The starting design is a nanobody that lies against holo-[acyl-carrier-protein] synthase from Alphaproteobacteria, meeting the target's helices and a neighbouring loop mostly through CDR3.

Target sequence: MKIFGIGTDIVNINRIHKSIKKNGTRFKHKIFSKNEMKYCDNKKNPRSFYAKRFAAKEAFSKALGTGIRKEVKLKNIEVSNDSSGKPSLNIKGSTLTYLNKKLKNKNYKIYLSLSDDFPWAQATVIISHN

Starting nanobody: DVQLVESGGGLVQPGGSLRLSCAASGFTFSDYEMSWFRQAPGKEREFIGAISSGGGNTYYADSEKGRFTISRDNSKNTLYLQMNSLRPEDTAVYYCAASEIDGLLAWQFADYWGQGTLVTVSS

In silico complex, binder last:
């Protein structure tokens, strides 16, 4: 196993909430998948969960290490949760195609850890390959 | 009332330079990531680059090869775009935008948009 990249990001939960409130559903749909919105909106305090999803997307982009790329879309970097609530990343669309190209089609794994301590949310992403 | 007002556009010959400005009011400028976009006739709006709220980080679209420089002056609530070695393909309406959220992916959305300034590059 070799580490391809590591990324971390910290976001202010209040700033994410302010943008969601200001821009409404258009903002949410631009950034978050339907599954992400369903998961976050079912929480008693959705703000921190949205912020963690945004931080995860940023952390993945940093772990990828390529700067700003048009192929790397917010909505294509999806946080999902298993039955125990463990988070993981599901990479879709043009972003998945780009990831496979960067890894030269090697088998890979993406590790995700999330944390929050109001007003901060944090994500760490590790991309490994064979 | 939030306003972003671009200025400095106009006609320039190929190889020339222009400096665009974006004057901001109605929000705390230093709290926002600022960005430049452009839209050529018949094309989708294209990201050029962004500068973090504190000015410490600048990000450029991969397609930009060092001809454009983004800067900001938080004391004047003004964003700048220096464009050098202009080509006819740079002809577009140039927009500034502001986002509450910082980051590498923040270019994919904005909270506020300016009305644009036209840049025409022709001989």

Residues are numbered sequentially along each chain, not by an antibody scheme. All structures and outcomes here are computed predictions, and experiments might tell a different story.

In CDR3, I101 and F109 rest on a nonpolar patch around target F27 and F54, while the backbone of L104 and L105 hydrogen-bonds to target E58. Binder W107 and Q108 reach the target stretch from I68 to L74. Framework residues F47 and Y59 also touch target I68, and D62 pairs with target R69. On the other flank, binder D31, E100 and D111 face the target's basic R15, K18 and K22. Each round makes a mutation in the baseline, the best design so far.

Round 1 tries L105->Y, and the modelled interface deteriorates. The leucine fits against target K57, E58, S61 and L74. The variant cannot be placed reliably, so poor accommodation of the larger ring is only a guess.

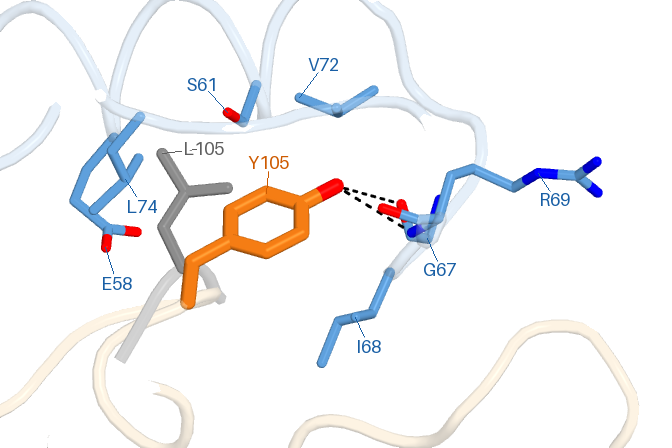
Binder L105->Y is shown with the old side chain gray, the new one orange, and target residues including E58, S61, I68 and L74 blue. Here and below, any dashes link polar atoms that lie close in one sampled model; only those that persist from model to model count as bonds in the text.

With W107->Q in round 2, the modelled interface deteriorates sharply. Tryptophan lies against target I68 and K70, and the glutamine variant finds no convincing pose. A small polar amide probably cannot replace the broad indole surface.

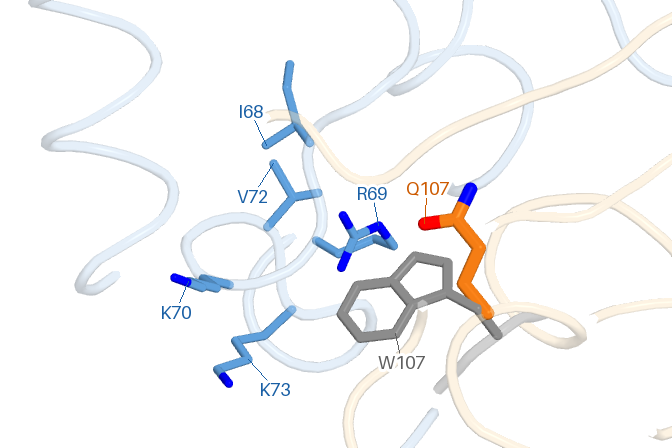
Binder W107->Q appears beside target I68, R69, K70, V72 and K73.

Round 3 brings A110->S, which improves the modelled interface and enters the baseline. Alanine only grazes target N23, and serine only grazes target R26. Salt bridges appear elsewhere, from binder D102 to target R15 and from binder D111 to target K22, suggesting an indirect effect on how CDR3 sits.

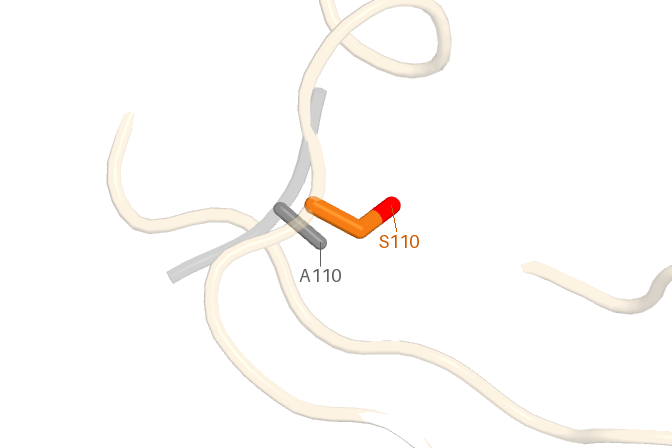
Binder A110->S is shown with no target residue near enough to draw.

In round 4, I101->W makes the modelled interface deteriorate. Isoleucine touches target R15, I16, F27 and F54. Tryptophan adds target V11 and a hydrogen bond to S19 but leaves F27, while binder D31 and Y32 lose hydrogen bonds. Its bulk may displace neighbouring CDR1.

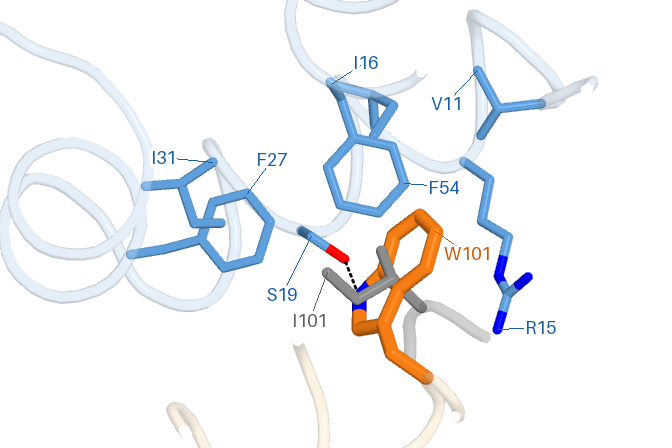
Binder I101->W sits among target V11, R15, I16, S19, F27 and F54.

Round 5 tests I101->P, and the modelled interface deteriorates severely. No dependable pose emerges. Proline restricts the backbone and has less reach than isoleucine, either of which could spoil the fit against target F27 and F54.

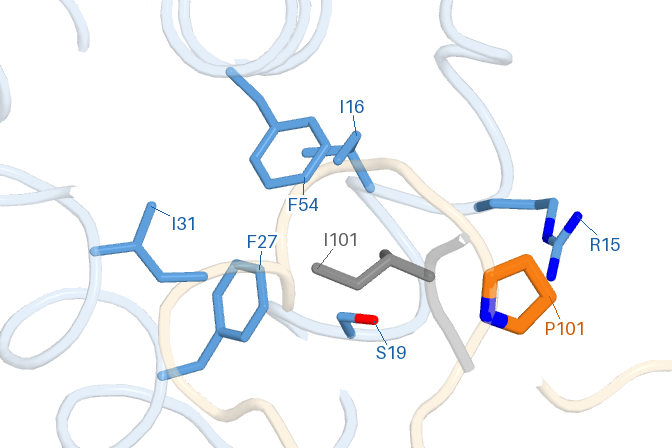
Binder I101->P is laid onto the earlier pose, near target I16, F27 and F54.

After I101->L in round 6, the modelled interface improves, and leucine is carried forward. It keeps target F27 and F54 while giving up R15 and I16. Target R15 trades its salt bridge with binder D102 for one with E100, and binder L104 gains target K62. Leucine's different branching may let the surrounding loop settle more comfortably.

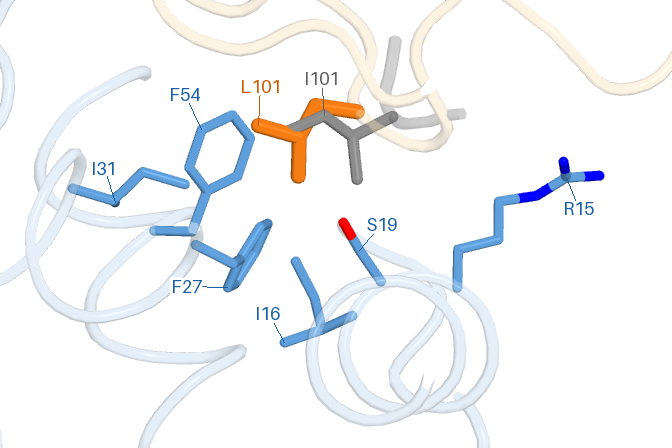
Binder I101->L is drawn with target R15, I16, F27 and F54.

Round 7 applies L105->Y to this baseline, and the modelled interface deteriorates. Tyrosine keeps target L74 and the backbone bond to E58, but turns from K57 and S61 toward I31 and F54. Binder D31 loses its backbone bond to target R15, and E100 its salt bridge to target K22. In this orientation the ring may crowd an already occupied patch.

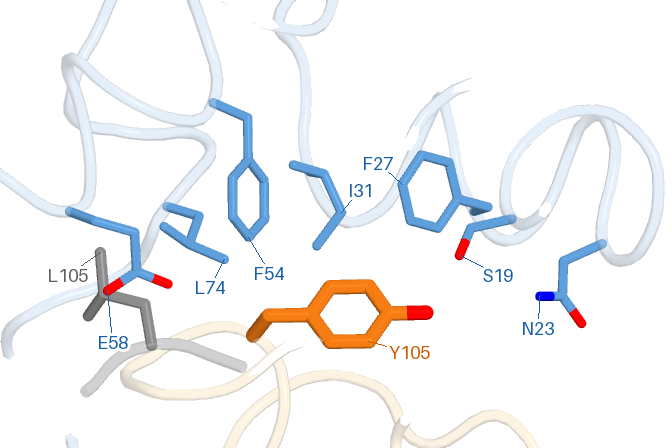
Binder L105->Y is seen with target F27, I31, F54, E58 and L74.

D31->S, in round 8, leaves the modelled interface essentially unchanged, and the baseline keeps aspartate. Serine at this CDR1 position gives up the salt bridge and packing with target R15 but retains the backbone hydrogen bond. The charge here apparently adds little.

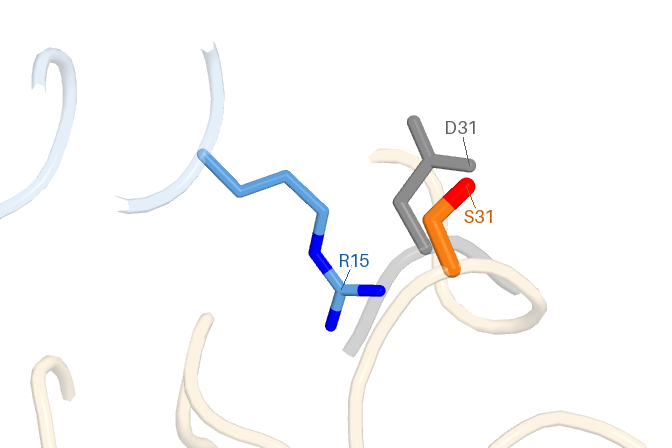
Binder D31->S is shown next to target R15.

Round 9 introduces G103->N, and the modelled interface deteriorates greatly. Glycine scarcely meets target E58, whereas asparagine presses on F54 and E58 and hydrogen-bonds to target D9. Next door, however, binder L104 loses target S61 and K62. The loop probably needs glycine's small size or backbone freedom.

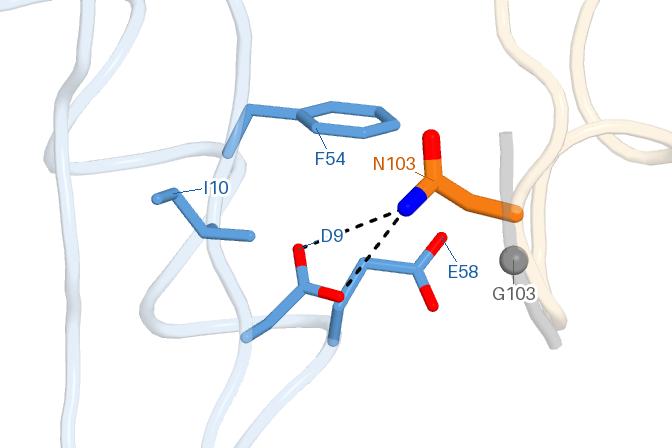
Binder G103->N appears with target D9, I10, F54 and E58.

With F109->I in round 10, the modelled interface deteriorates. Phenylalanine spans target N23, R26, F27, K30 and I31. Isoleucine keeps F27 and I31 but shifts toward target F54 and L74, and binder L101 loses hold of F27. A flat ring seems to cover this helical surface better.

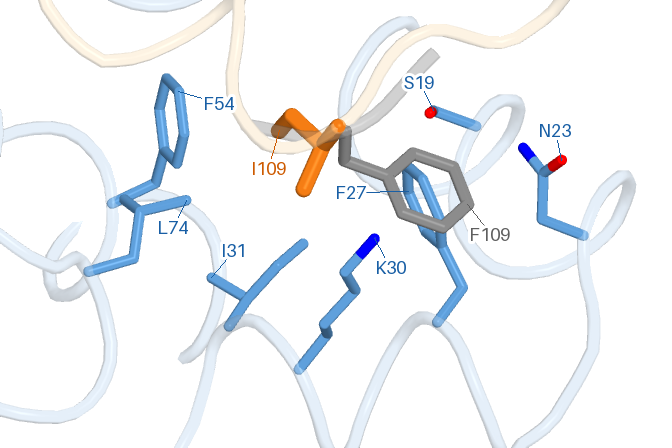
Binder F109->I is set against target N23, F27, K30, I31, F54 and L74.

Round 11 makes the mutation L101->V, under which the modelled interface deteriorates. Valine touches target R15, I16 and F54 but misses F27, and binder E100 loses its salt bridge to R15. The side chain is probably too short to span the aromatic pair as leucine does.

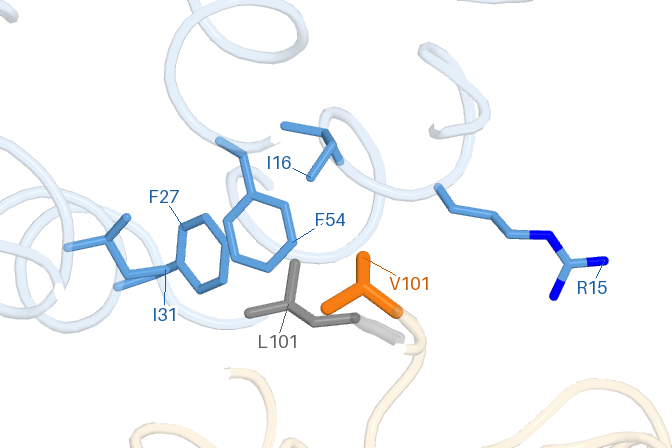
Binder L101->V is pictured with target R15, I16, F27 and F54.

In round 12, L104->R improves the modelled interface and joins the baseline. Arginine retains leucine's backbone bond to target E58 and its packing against K62 and I68, and adds hydrogen bonds to target S61 and the backbone of T66. Binder D62 also gains a backbone bond with target I68, though E100 and D111 lose some contacts. A nonpolar stem with a polar tip appears to suit this junction of helix and loop.

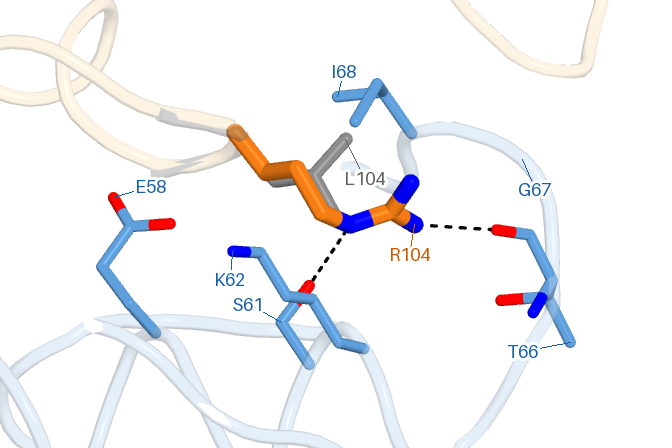
Binder L104->R lies beside target E58, S61, K62, T66, G67 and I68.

Round 13 tries Q108->F, and the modelled interface deteriorates steeply. Glutamine hydrogen-bonds to the backbone of target V72 and L74, which a phenyl ring cannot do. Losing that anchor is a likely cause, although the variant has no trustworthy pose to inspect.

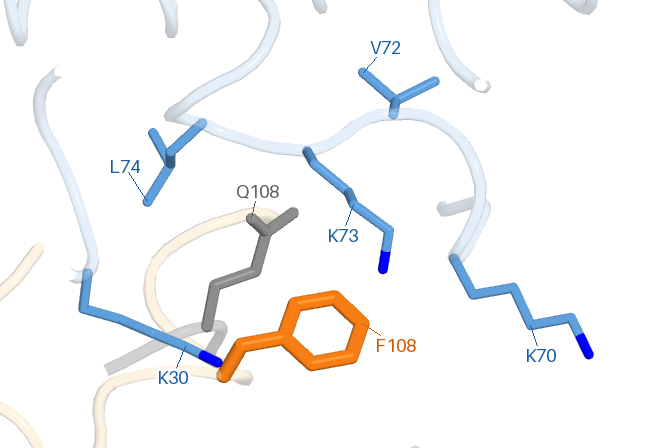
Binder Q108->F is overlaid on the earlier pose, near target K30, V72, K73 and L74.

L105->Y returns in round 14, and the modelled interface improves, so tyrosine is kept. It preserves leucine's backbone bond to target E58 and contact with S61 and L74. The ring now also lies on target I68 and V72, with its hydroxyl bonded to the backbone of R69. This baseline differs from that of round 7 only by binder R104, which presumably helps the tyrosine face the target loop.

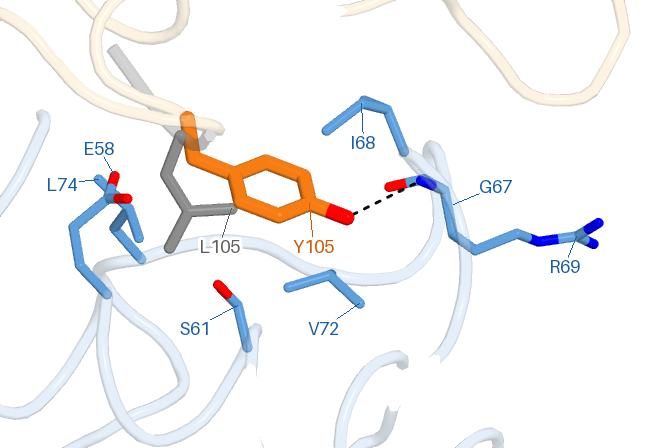
Binder L105->Y is displayed with target S61, I68, R69, V72 and L74.

Round 15 tests A106->I, and the modelled interface deteriorates drastically. Alanine merely brushes target F54 and E58. Isoleucine packs against both and against L74, and gains a backbone bond to E58, but binder L101 loses target F27 and binder D31 its backbone bond to R15. The added bulk may lever the loop out of place.

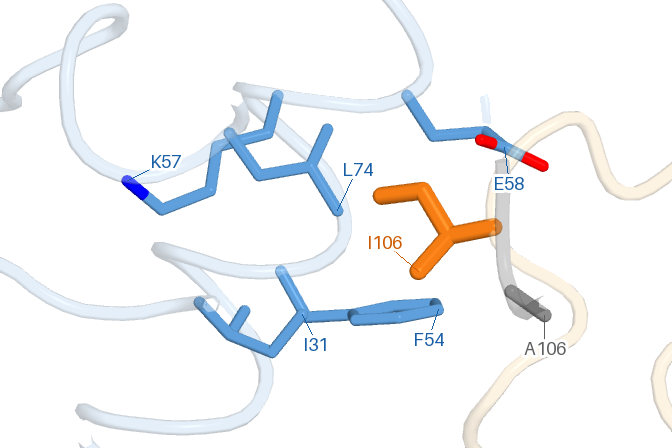
Binder A106->I is shown among target I31, F54, K57, E58 and L74.

Following F109->L in round 16, the modelled interface deteriorates. Leucine holds target F27, K30 and I31 but not N23 or R26, and binder D111 abandons target K22 and N23 for K30. As with isoleucine, hydrophobicity without the ring's shape seems insufficient.

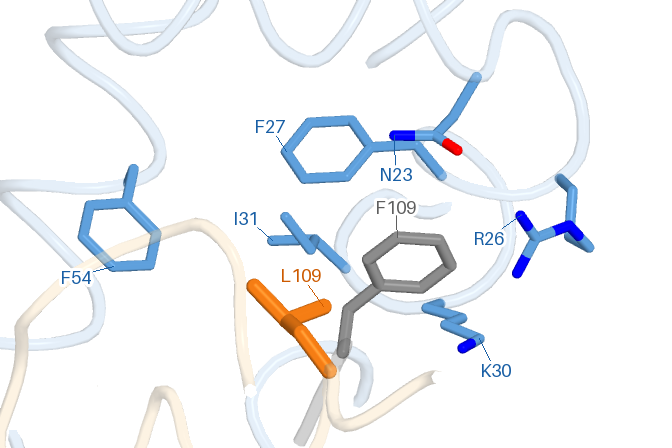
Binder F109->L appears alongside target N23, R26, F27, K30 and I31.

In round 17, D102->W causes the modelled interface to deteriorate sharply. Aspartate forms a salt bridge with target R15, and the tryptophan variant cannot be positioned with confidence. Lost charge, added bulk or both could be responsible.

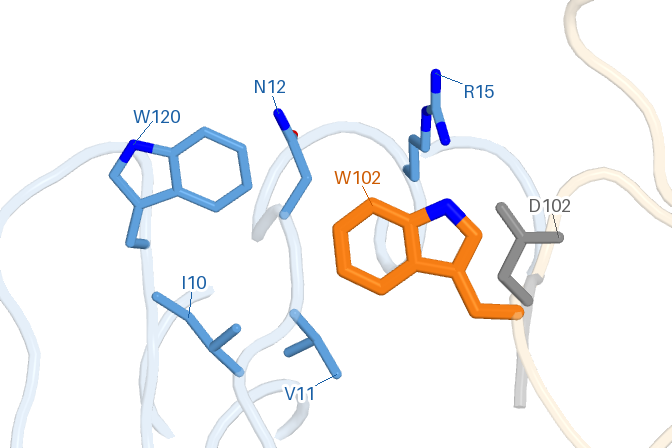
Binder D102->W is drawn with target I10, V11, N12, R15 and W120.

The best design is the baseline from round 14, carrying A110->S, I101->L, L104->R and L105->Y. Its modelled interface is confidently predicted and greatly improved over the start.

Final nanobody: DVQLVESGGGLVQPGGSLRLSCAASGFTFSDYEMSWFRQAPGKEREFIGAISSGGGNTYYADSEKGRFTISRDNSKNTLYLQMNSLRPEDTAVYYCAASELDGRYAWQFSDYWGQGTLVTVSS

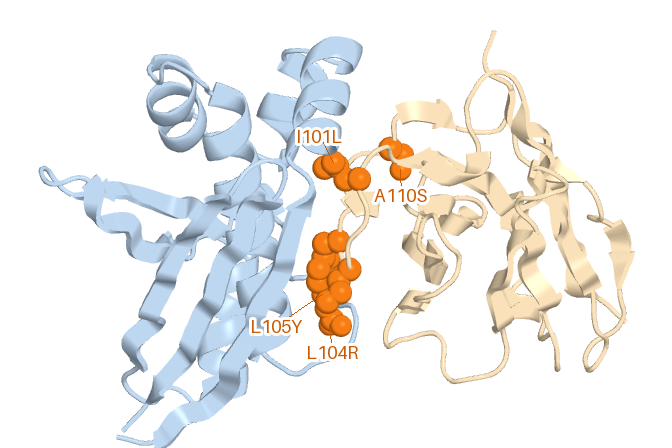
The whole final complex shows the target in pale blue, the binder in pale orange, and side chains that differ from the start as orange spheres.

Against this target, the predictions favour a CDR3 that covers the nonpolar helical patch while hydrogen-bonding to E58 and the adjoining loop. On the patch around target F27, they prefer leucine at binder position 101 and phenylalanine at 109. Along the target loop, they favour the broad ring of binder W107 and side chains that bond to exposed backbone: Q108, R104 and Y105, with tyrosine helping only once R104 is present. Acidic binder residues at 100, 102 and 111 complement target R15 and K22, and serine at 110 seems to support them indirectly, while the charge of binder D31 looks dispensable.

The predictions argue against enlarging binder G103 or A106, placing tryptophan, proline or valine at 101, trading away the rings at 107 and 109, or replacing D102 or Q108 with an aromatic residue. New contacts at a mutated position are expected to help only if the rest of the loop stays well seated.